Substitutions in a minibinder against a YARHG domain-containing protein

The binder covered a mixed surface of loops, strands and helices on a YARHG domain-containing protein from Rhodobacterales, where aromatic and aliphatic side chains lay among charged groups and exposed backbone. All structures and binding effects described here were computed, and none was measured.

Target sequence: MALSRAFFVLSLALPVLPASADVWEYGEQECNELWFSRNLIMDRAGYCFGSPLGQALFDNANCHGSNVALGAENTRQVERIRALEAQIGCKVNTGQTWLDVPNMDGLRRLRDMALPDNGASACTWAGAPLPYYDGYSAGAQVIGQINVGDRIGFGWIGEGDWTVIAVGGQSVIGWVNFSNSNFEQSCADWAG

Starting binder, 64 residues: MELKLRFYDDYFLMSAVIMINDGKTMREFSVPAETEEDRELAEEAFEKIKPILEELYRRLEERR

Here is the predicted structure of the unmutated complex.
Amino acid sequence: MALSRAFFVLSLALPVLPASADVWEYGEQECNELWFSRNLIMDRAGYCFGSPLGQALFDNANCHGSNVALGAENTRQVERIRALEAQIGCKVNTGQTWLDVPNMDGLRRLRDMALPDNGASACTWAGAPLPYYDGYSAGAQVIGQINVGDRIGFGWIGEGDWTVIAVGGQSVIGWVNFSNSNFEQSCADWAG
Amino acid sequence: MELKLRFYDDYFLMSAVIMINDGKTMREFSVPAETEEDRELAEEAFEKIKPILEELYRRLEERR
């Protein structure tokens, strides 16, 4: 069943198999998220979208052109996203004017993009309030806080002690640092 | 301007989302919607909200 995108962590200690490779069980939603996040970086750099989808999702009114300067960090993120899109075989239809992206407004606030993983889980936060940030890199800014009773989800690729959370039923997504949290005792009613 | 109601199952974070495409960008309003009854309530609410928001946007656009 694809409902639990949580990869069997307990099965990650796999023996080497003759045809063994990590196979991503990615679907349309992950491809849409990747496409959106990559093009959010392009939009912020002033890219002028020619496709109907780019024009519908991003404000083209004050764009600068098709040859935009990304800088080193944005180039790294775009290339990482493109590599994952290619690995999955994503085929987003840019001739449409709608894209199904959960947490779109939350994703618009990120500086370090959240890349979907091939697994997911959720729990109810029972710990001390925990800030979430627009990224994990130096200079990351607090953009909100999770509180007791929040239903939080996990399903994105982490960076060291940083992981991405979403807050249930809301356009809330952000980076949290768990290095100083009693995470396993701070979340309850696990699914996935 | 166009409004749509979408339901997402984002790995146990189930939501009802009103999406608004105003011709310049797409925006959203999201609430938890975990049961069939939640989704039916969201559909009922959306049918009431849609014409109100369409009228608001129309009237604001006319004032420009």
């Amino acid at each position: 069943m694809a409902l639990s995108r949580a990869f069997f962590v307990l099965s990650l200690a796999l023996p080497v198999l003759p045809a063994s490779a990590d196979v991503w069980e990615y679907g349309e939603q992950e491809c849409n998220e990747l496409w959106f996040s990559r093009n959010l970086i392009m939009d912020r750099a002033g890219y002028c979208f020619g496709s109907p989808l780019g024009q519908a999702l991003f404000d083209n009114a004050n764009c600068h052109g098709s040859n935009v300067a990304l800088g080193a960090e944005n180039t790294r993120q775009v290339e990482r996203i493109r590599a994952l899109e290619a690995q999955i075989g994503c085929k987003v239809n840019t001739g449409q004017t709608w894209l199904d992206v959960p947490n779109m407004d939350g994703l618009r606030r990120l500086r370090d993009m959240a890349l979907p993983d091939n697994g997911a889980s959720a729990c109810t936060w029972a710990g001390a309030p925990l800030p979430y940030y627009d990224g994990y890199s130096a200079g990351a800014q607090v953009i909100g806080q999770i509180n007791v009773g929040d239903r939080i989800g996990f399903g994105w690729i982490g960076e060291g002690d940083w992981t991405v959370i979403a807050v249930g039923g809301q356009s809330v997504i952000g980076w949290v640092n768990f290095s100083n949290s009693n995470f396993e005792q701070s979340c309850a009613d696990w699914a996935g | 301007m166009e409004l749509k109601l979408r339901f997402y199952d984002d790995y146990f974070l189930m939501s009802a989302v009103i999406m608004i495409n105003d011709g310049k960008t797409m925006r959203e309003f999201s609430v938890p919607a975990e049961t069939e009854e939640d989704r039916e309530l969201a559909e009922e609410a959306f049918e009431k909200i849609k014409p109100i928001l369409e009228e608001l946007y129309r009237r604001l656009e006319e004032r420009r």

The binder met the target with three strands and their adjoining loops. Binder E2, K4, M19, N21 and M26 gathered around target W98, while binder L13 rested on the target's strands. Each candidate carried binder substitutions made in the working design, meaning the best design up to that point.

Candidate 1 combined M19V and M26F. Its predicted affinity seemed far lower than that of the starting design. Binder M19, on the second strand, had rested against target W98, and binder loop residue M26 had lain among target L57, W98 and M104. The variant could not be placed reliably, so its contacts were unknown. Flexible methionines may have fitted where a short valine or rigid ring could not, but the two effects were not separated.

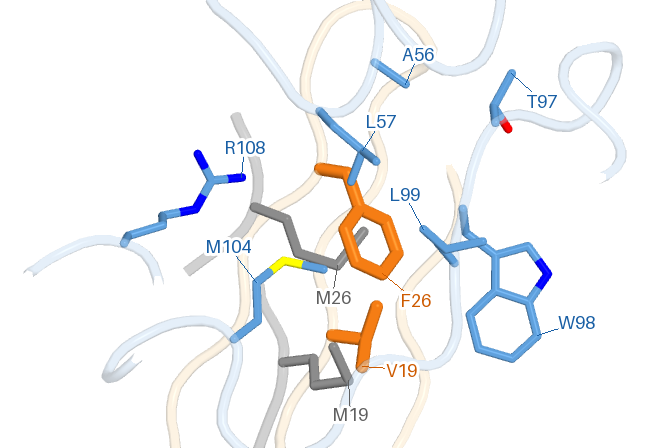
Binder M26F and M19V near target L57, W98 and M104, with old side chains in gray, new ones in orange and target residues in blue. Only one of the repeated predictions is pictured each time, with dashes for its possible hydrogen bonds; the text follows the consensus of the predictions, so the two can differ.

Candidate 2 paired F12Y with M26F. Per the model, the pair probably lowered affinity. Binder F12, in a loop, had touched A191 and G192 at the end of the target chain, and tyrosine added a polar hydroxyl to its ring. No dependable binding arrangement emerged. A second loss involving M26F cast suspicion on that substitution without isolating it.

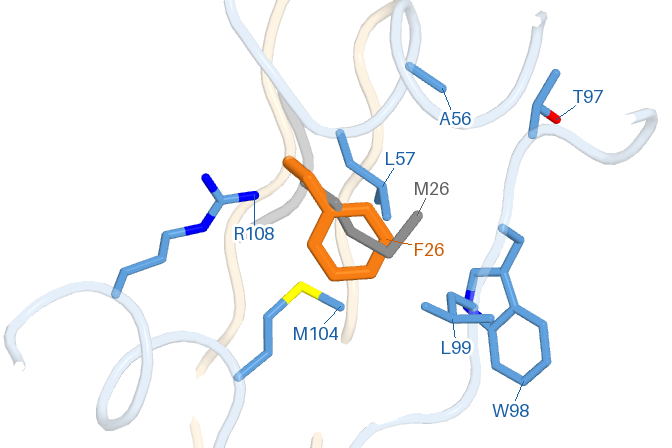
Binder M26F beside target L57, W98, M104 and R108.

Candidate 3 carried D9W alone, and its computed affinity decreased. Binder D9, on the first strand, had made no consistent contact with the target, and the variant's placement was uncertain. The contacts did not explain the loss.

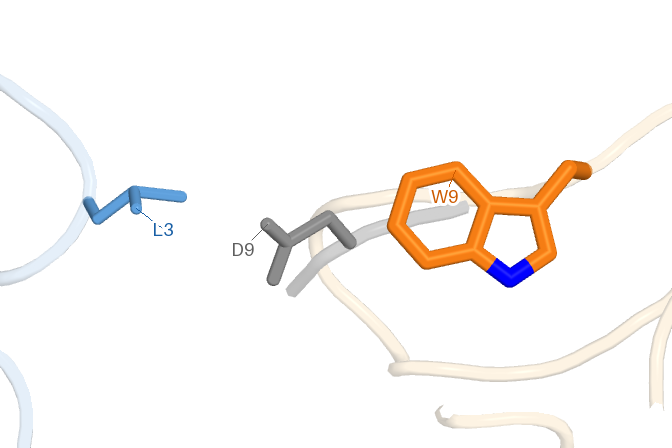
Binder D9W, with the variant overlaid on the earlier design's pose and target L3 drawn.

Candidate 4 introduced E2R and E28N, which left an about equally good binder in the prediction. Binder E2 had hydrogen-bonded to and leaned on target W98, whereas R2 only grazed it. On the third strand, binder E28 had bonded to target S171 and the backbone of M104 and D105, despite the nearby negative charge of D105. Binder N28 avoided that repulsion and bonded to the backbone of target V101, while binder S15 gained a bond to the backbone of target G169. Gains and losses perhaps cancelled, and neither substitution was kept.

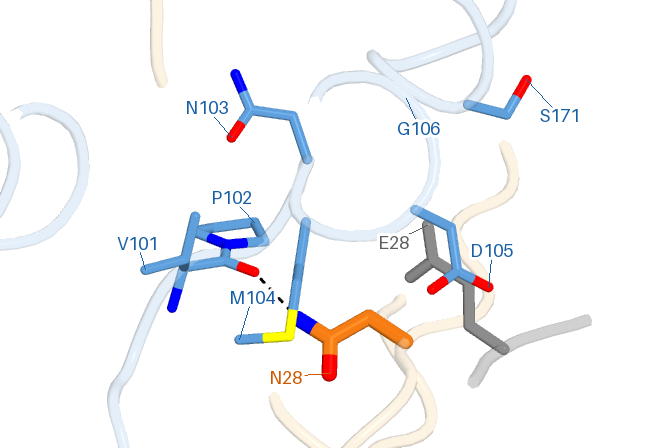
Binder E28N among target V101, M104, D105 and S171.

Candidate 5 carried M26W and V31S, and its modelled association with the target was much weaker than the working design's. Binder V31 had only brushed target G169, whereas binder M26 had several nonpolar partners and a backbone hydrogen bond to target R108. Crowding by tryptophan was a plausible cause, although there was no trustworthy complex to inspect and serine could also have weakened the third strand.

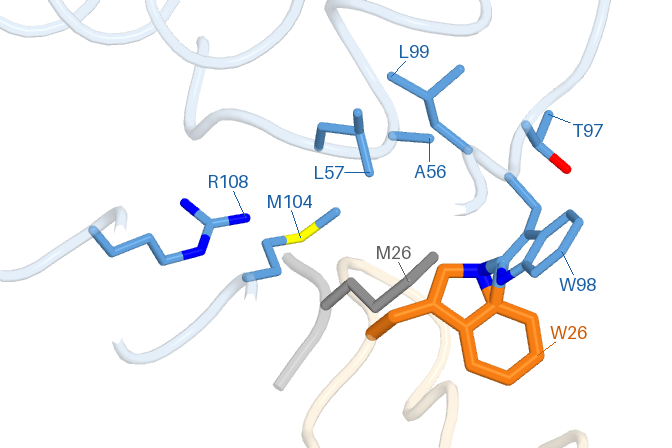
Binder M26W near target L57, W98 and M104.

Candidate 6 was N21D, annotated as strongly affinity-reducing in the prediction. Binder N21, on the second strand, had contacted target W98 and hydrogen-bonded to the backbone of target T97. The variant found no convincing position on the target. Aspartate has nearly the same shape as asparagine, so the loss probably reflected the added charge or the missing amide hydrogen-bond donor.

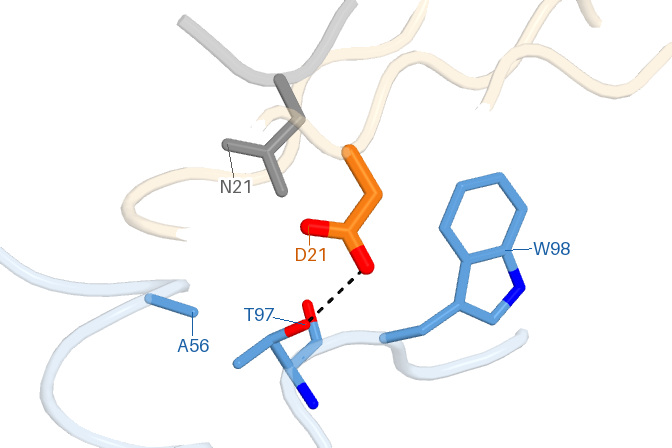
Binder N21D next to target A56, T97 and W98.

Candidate 7 joined L13V to N21Y. Its predicted affinity appeared lower than the working design's. Binder L13 had nestled against target R151, I152, G153, A166 and G168. Valine might have been too short to span that patch, and tyrosine too large to replace the amide beside target T97. With no reliable structure for the variant, both ideas remained conjecture.

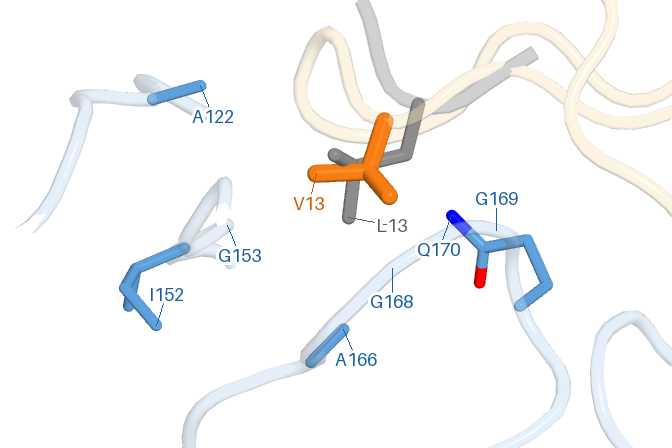
Binder L13V facing target I152, G153, A166 and G168.

Candidate 8 brought K4R and D10R to the first strand. Per the model, they probably boosted affinity. Binder R4 lay against target W98 as the lysine had. Binder D10 had hydrogen-bonded to target N103 but sat near the like charge of target E33, whereas R10 contacted target Q29 and formed a salt bridge with target E30. Binder Y11 also gained a hydrogen bond to target E33. Charge reversal opposite this acidic helix offered the likeliest explanation, though it was not tested alone. Both substitutions entered the working design.

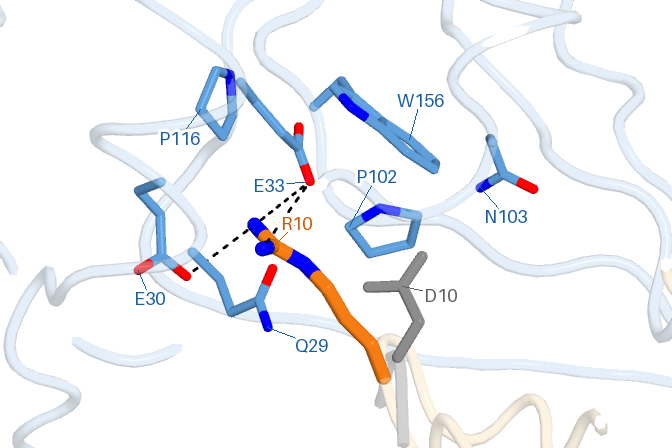
Binder D10R opposite target Q29, E30, E33 and N103.

Candidate 9 combined Y11F and N21D, and its computed affinity decreased. Binder F11 stayed against target A120, G155 and W156 but, lacking the hydroxyl, lost the bond to target E33. Binder D21 bonded to target T97, though no longer to its backbone, and both it and binder E2 lost contact with target W98. The result agreed with the earlier loss from N21D and left the cost of Y11F unresolved.

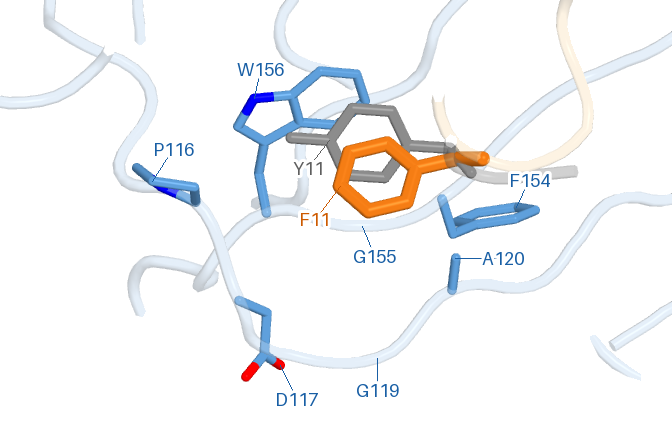
Binder Y11F beside target A120, G155 and W156.

Candidate 10 carried R4V and Y11L, which left a much weaker predicted binder. Binder R4 had lain along target W98, and binder Y11 had supplied both ring packing and a hydrogen bond. The smaller replacements may have loosened both patches at once, but the complex was too uncertain to show this.

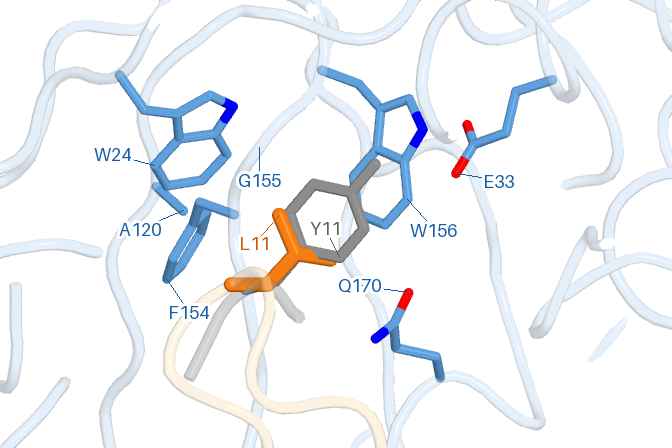
Binder Y11L near target E33, A120, G155 and W156.

In candidate 11, with R6E and P32L, modelled binding was weaker than in the working design. Binder R6 had formed a salt bridge with target D100, and E6 put a negative charge beside that same carboxylate. Binder L32 touched target G168 where proline had touched G169, and binder F12 gained contact with target W24. Turning attraction into repulsion seemed the more probable cause, although P32L could have contributed.

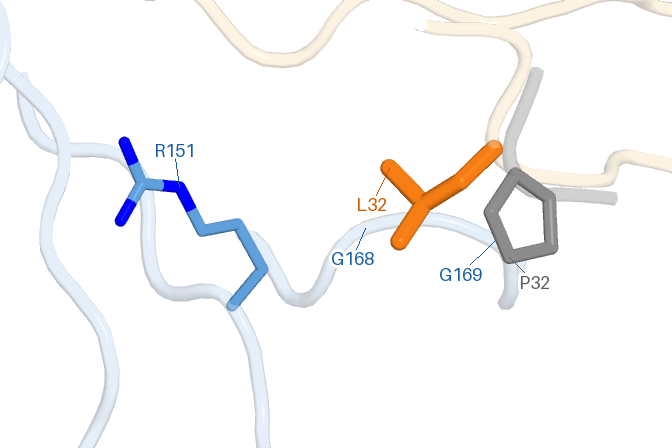
Binder P32L by target R151, G168 and G169.

Candidate 12, R4P with S30A, was annotated as sharply reducing predicted affinity. Binder S30 had only skimmed target G169, Q170 and S171, while binder R4 had contacted target W98. No credible complex was obtained. Proline lacks a backbone amide hydrogen and could have disrupted the first strand, though its effect was not separated from that of alanine.

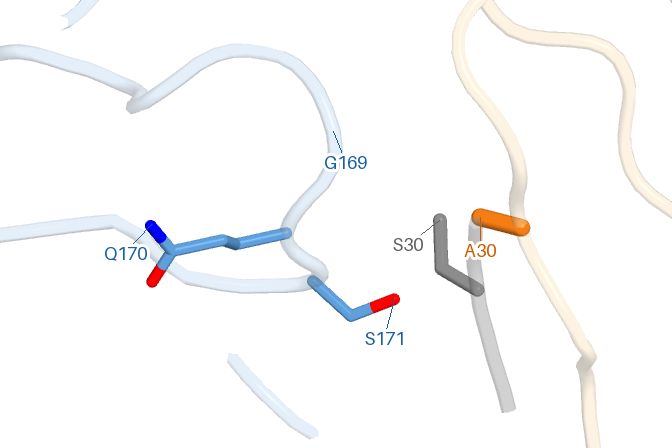
Binder S30A alongside target G169, Q170 and S171.

Candidate 13 carried only V17T, and its predicted affinity seemed higher than the working design's. Threonine kept the branched shape that suits a strand while exchanging a methyl group for a hydroxyl. Neither residue touched the target consistently, so the contacts gave no reason for the gain. V17T was carried forward.

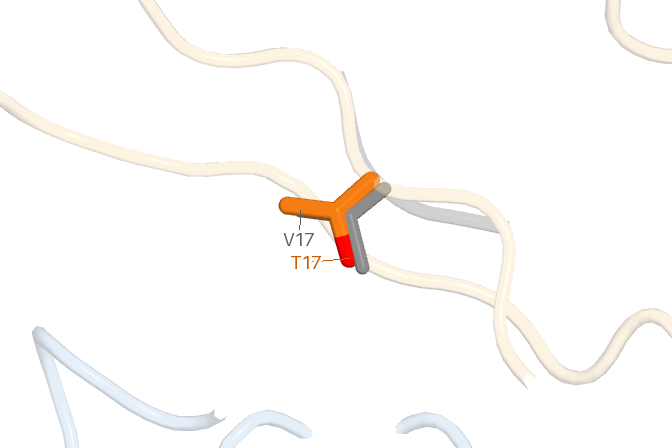
Binder V17T, with no target residue close enough to be drawn.

Candidate 14 paired Y8F with T25I. Per the model, the pair probably raised affinity. Binder Y8 had contacted target P102, and F8 extended that contact to target D100 and V101. At binder loop position 25, isoleucine gave up threonine's hydrogen bonds to target R108 and the L57 backbone, and lay against R108 instead. Binder M26 gained a backbone bond with target A56 and binder R10 reached target W156, while binder Y11 lost its bond to target E33. Better nonpolar packing may have outweighed the lost hydrogen bonds. Both substitutions were kept.

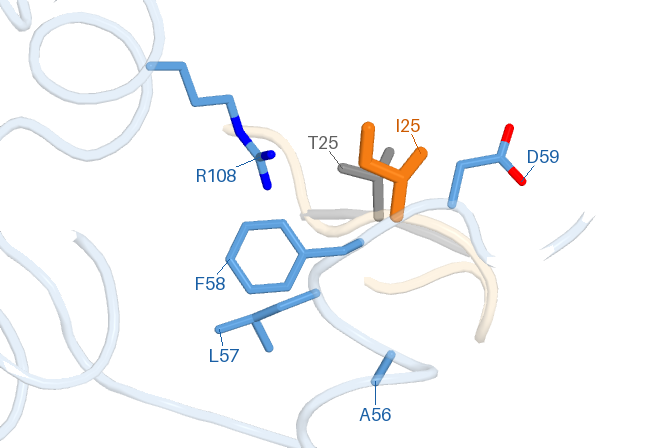
Binder T25I near target A56, L57 and R108.

Candidate 15 combined L13Q and E28R, and its computed affinity fell steeply. Binder Q13 exchanged leucine's packing for hydrogen bonds to the backbone of target R151 and A166. Binder R28 bonded to the backbone of target P102 but lost glutamate's bonds to target M104, D105 and S171. The binder shifted, and its first strand lost some packing against target D100, V101 and P102. The new bonds and the relief of charge repulsion apparently did not repay these losses.

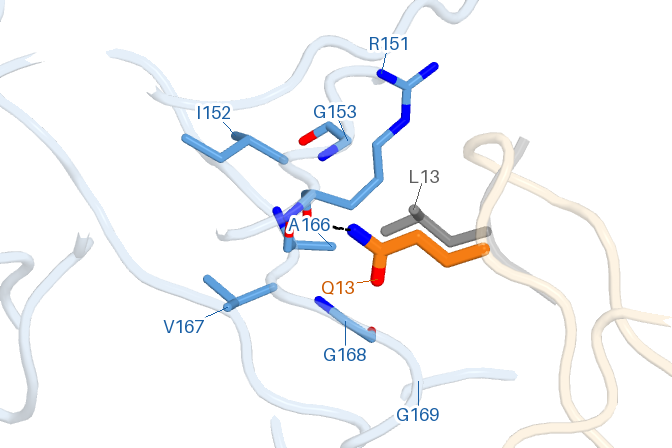
Binder L13Q against target R151, I152, G153 and A166.

The best design overall was candidate 14, which carried K4R, Y8F, D10R, V17T and T25I. It was predicted to bind far better than the start, and its interface was modelled with confidence.

Final binder: MELRLRFFDRYFLMSATIMINDGKIMREFSVPAETEEDRELAEEAFEKIKPILEELYRRLEERR

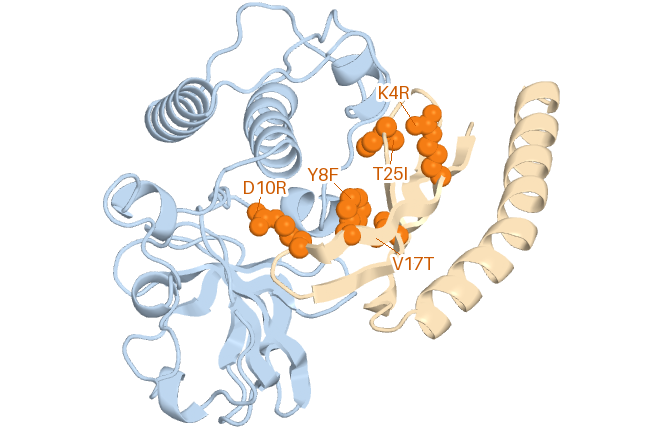
The whole final complex, with the target in pale blue, the binder in pale orange and side chains that differ from the start as orange spheres.

Taken together, the predictions favored arginines at binder positions 6 and 10, the first facing target D100 and the second target E30 and E33. Around target W98 they favored a long side chain at binder position 4, methionines at 19 and 26, and a neutral amide at 21. The preferred binder also had aromatic rings at 8, 11 and 12, leucine at 13 against the target's strands, and isoleucine at 25 against target R108. Binder position 28 hydrogen-bonded to the target backbone as either glutamate or asparagine, and threonine was favored at 17 without a steady contact.

The predictions argued most directly against aspartate at binder position 21 and tryptophan at 9. On the less certain evidence of paired substitutions, they also disfavored acidic residues at 6 and 10, aromatic rings at 26, valine or proline at 4, leucine at 11, and a shorter or polar side chain at 13.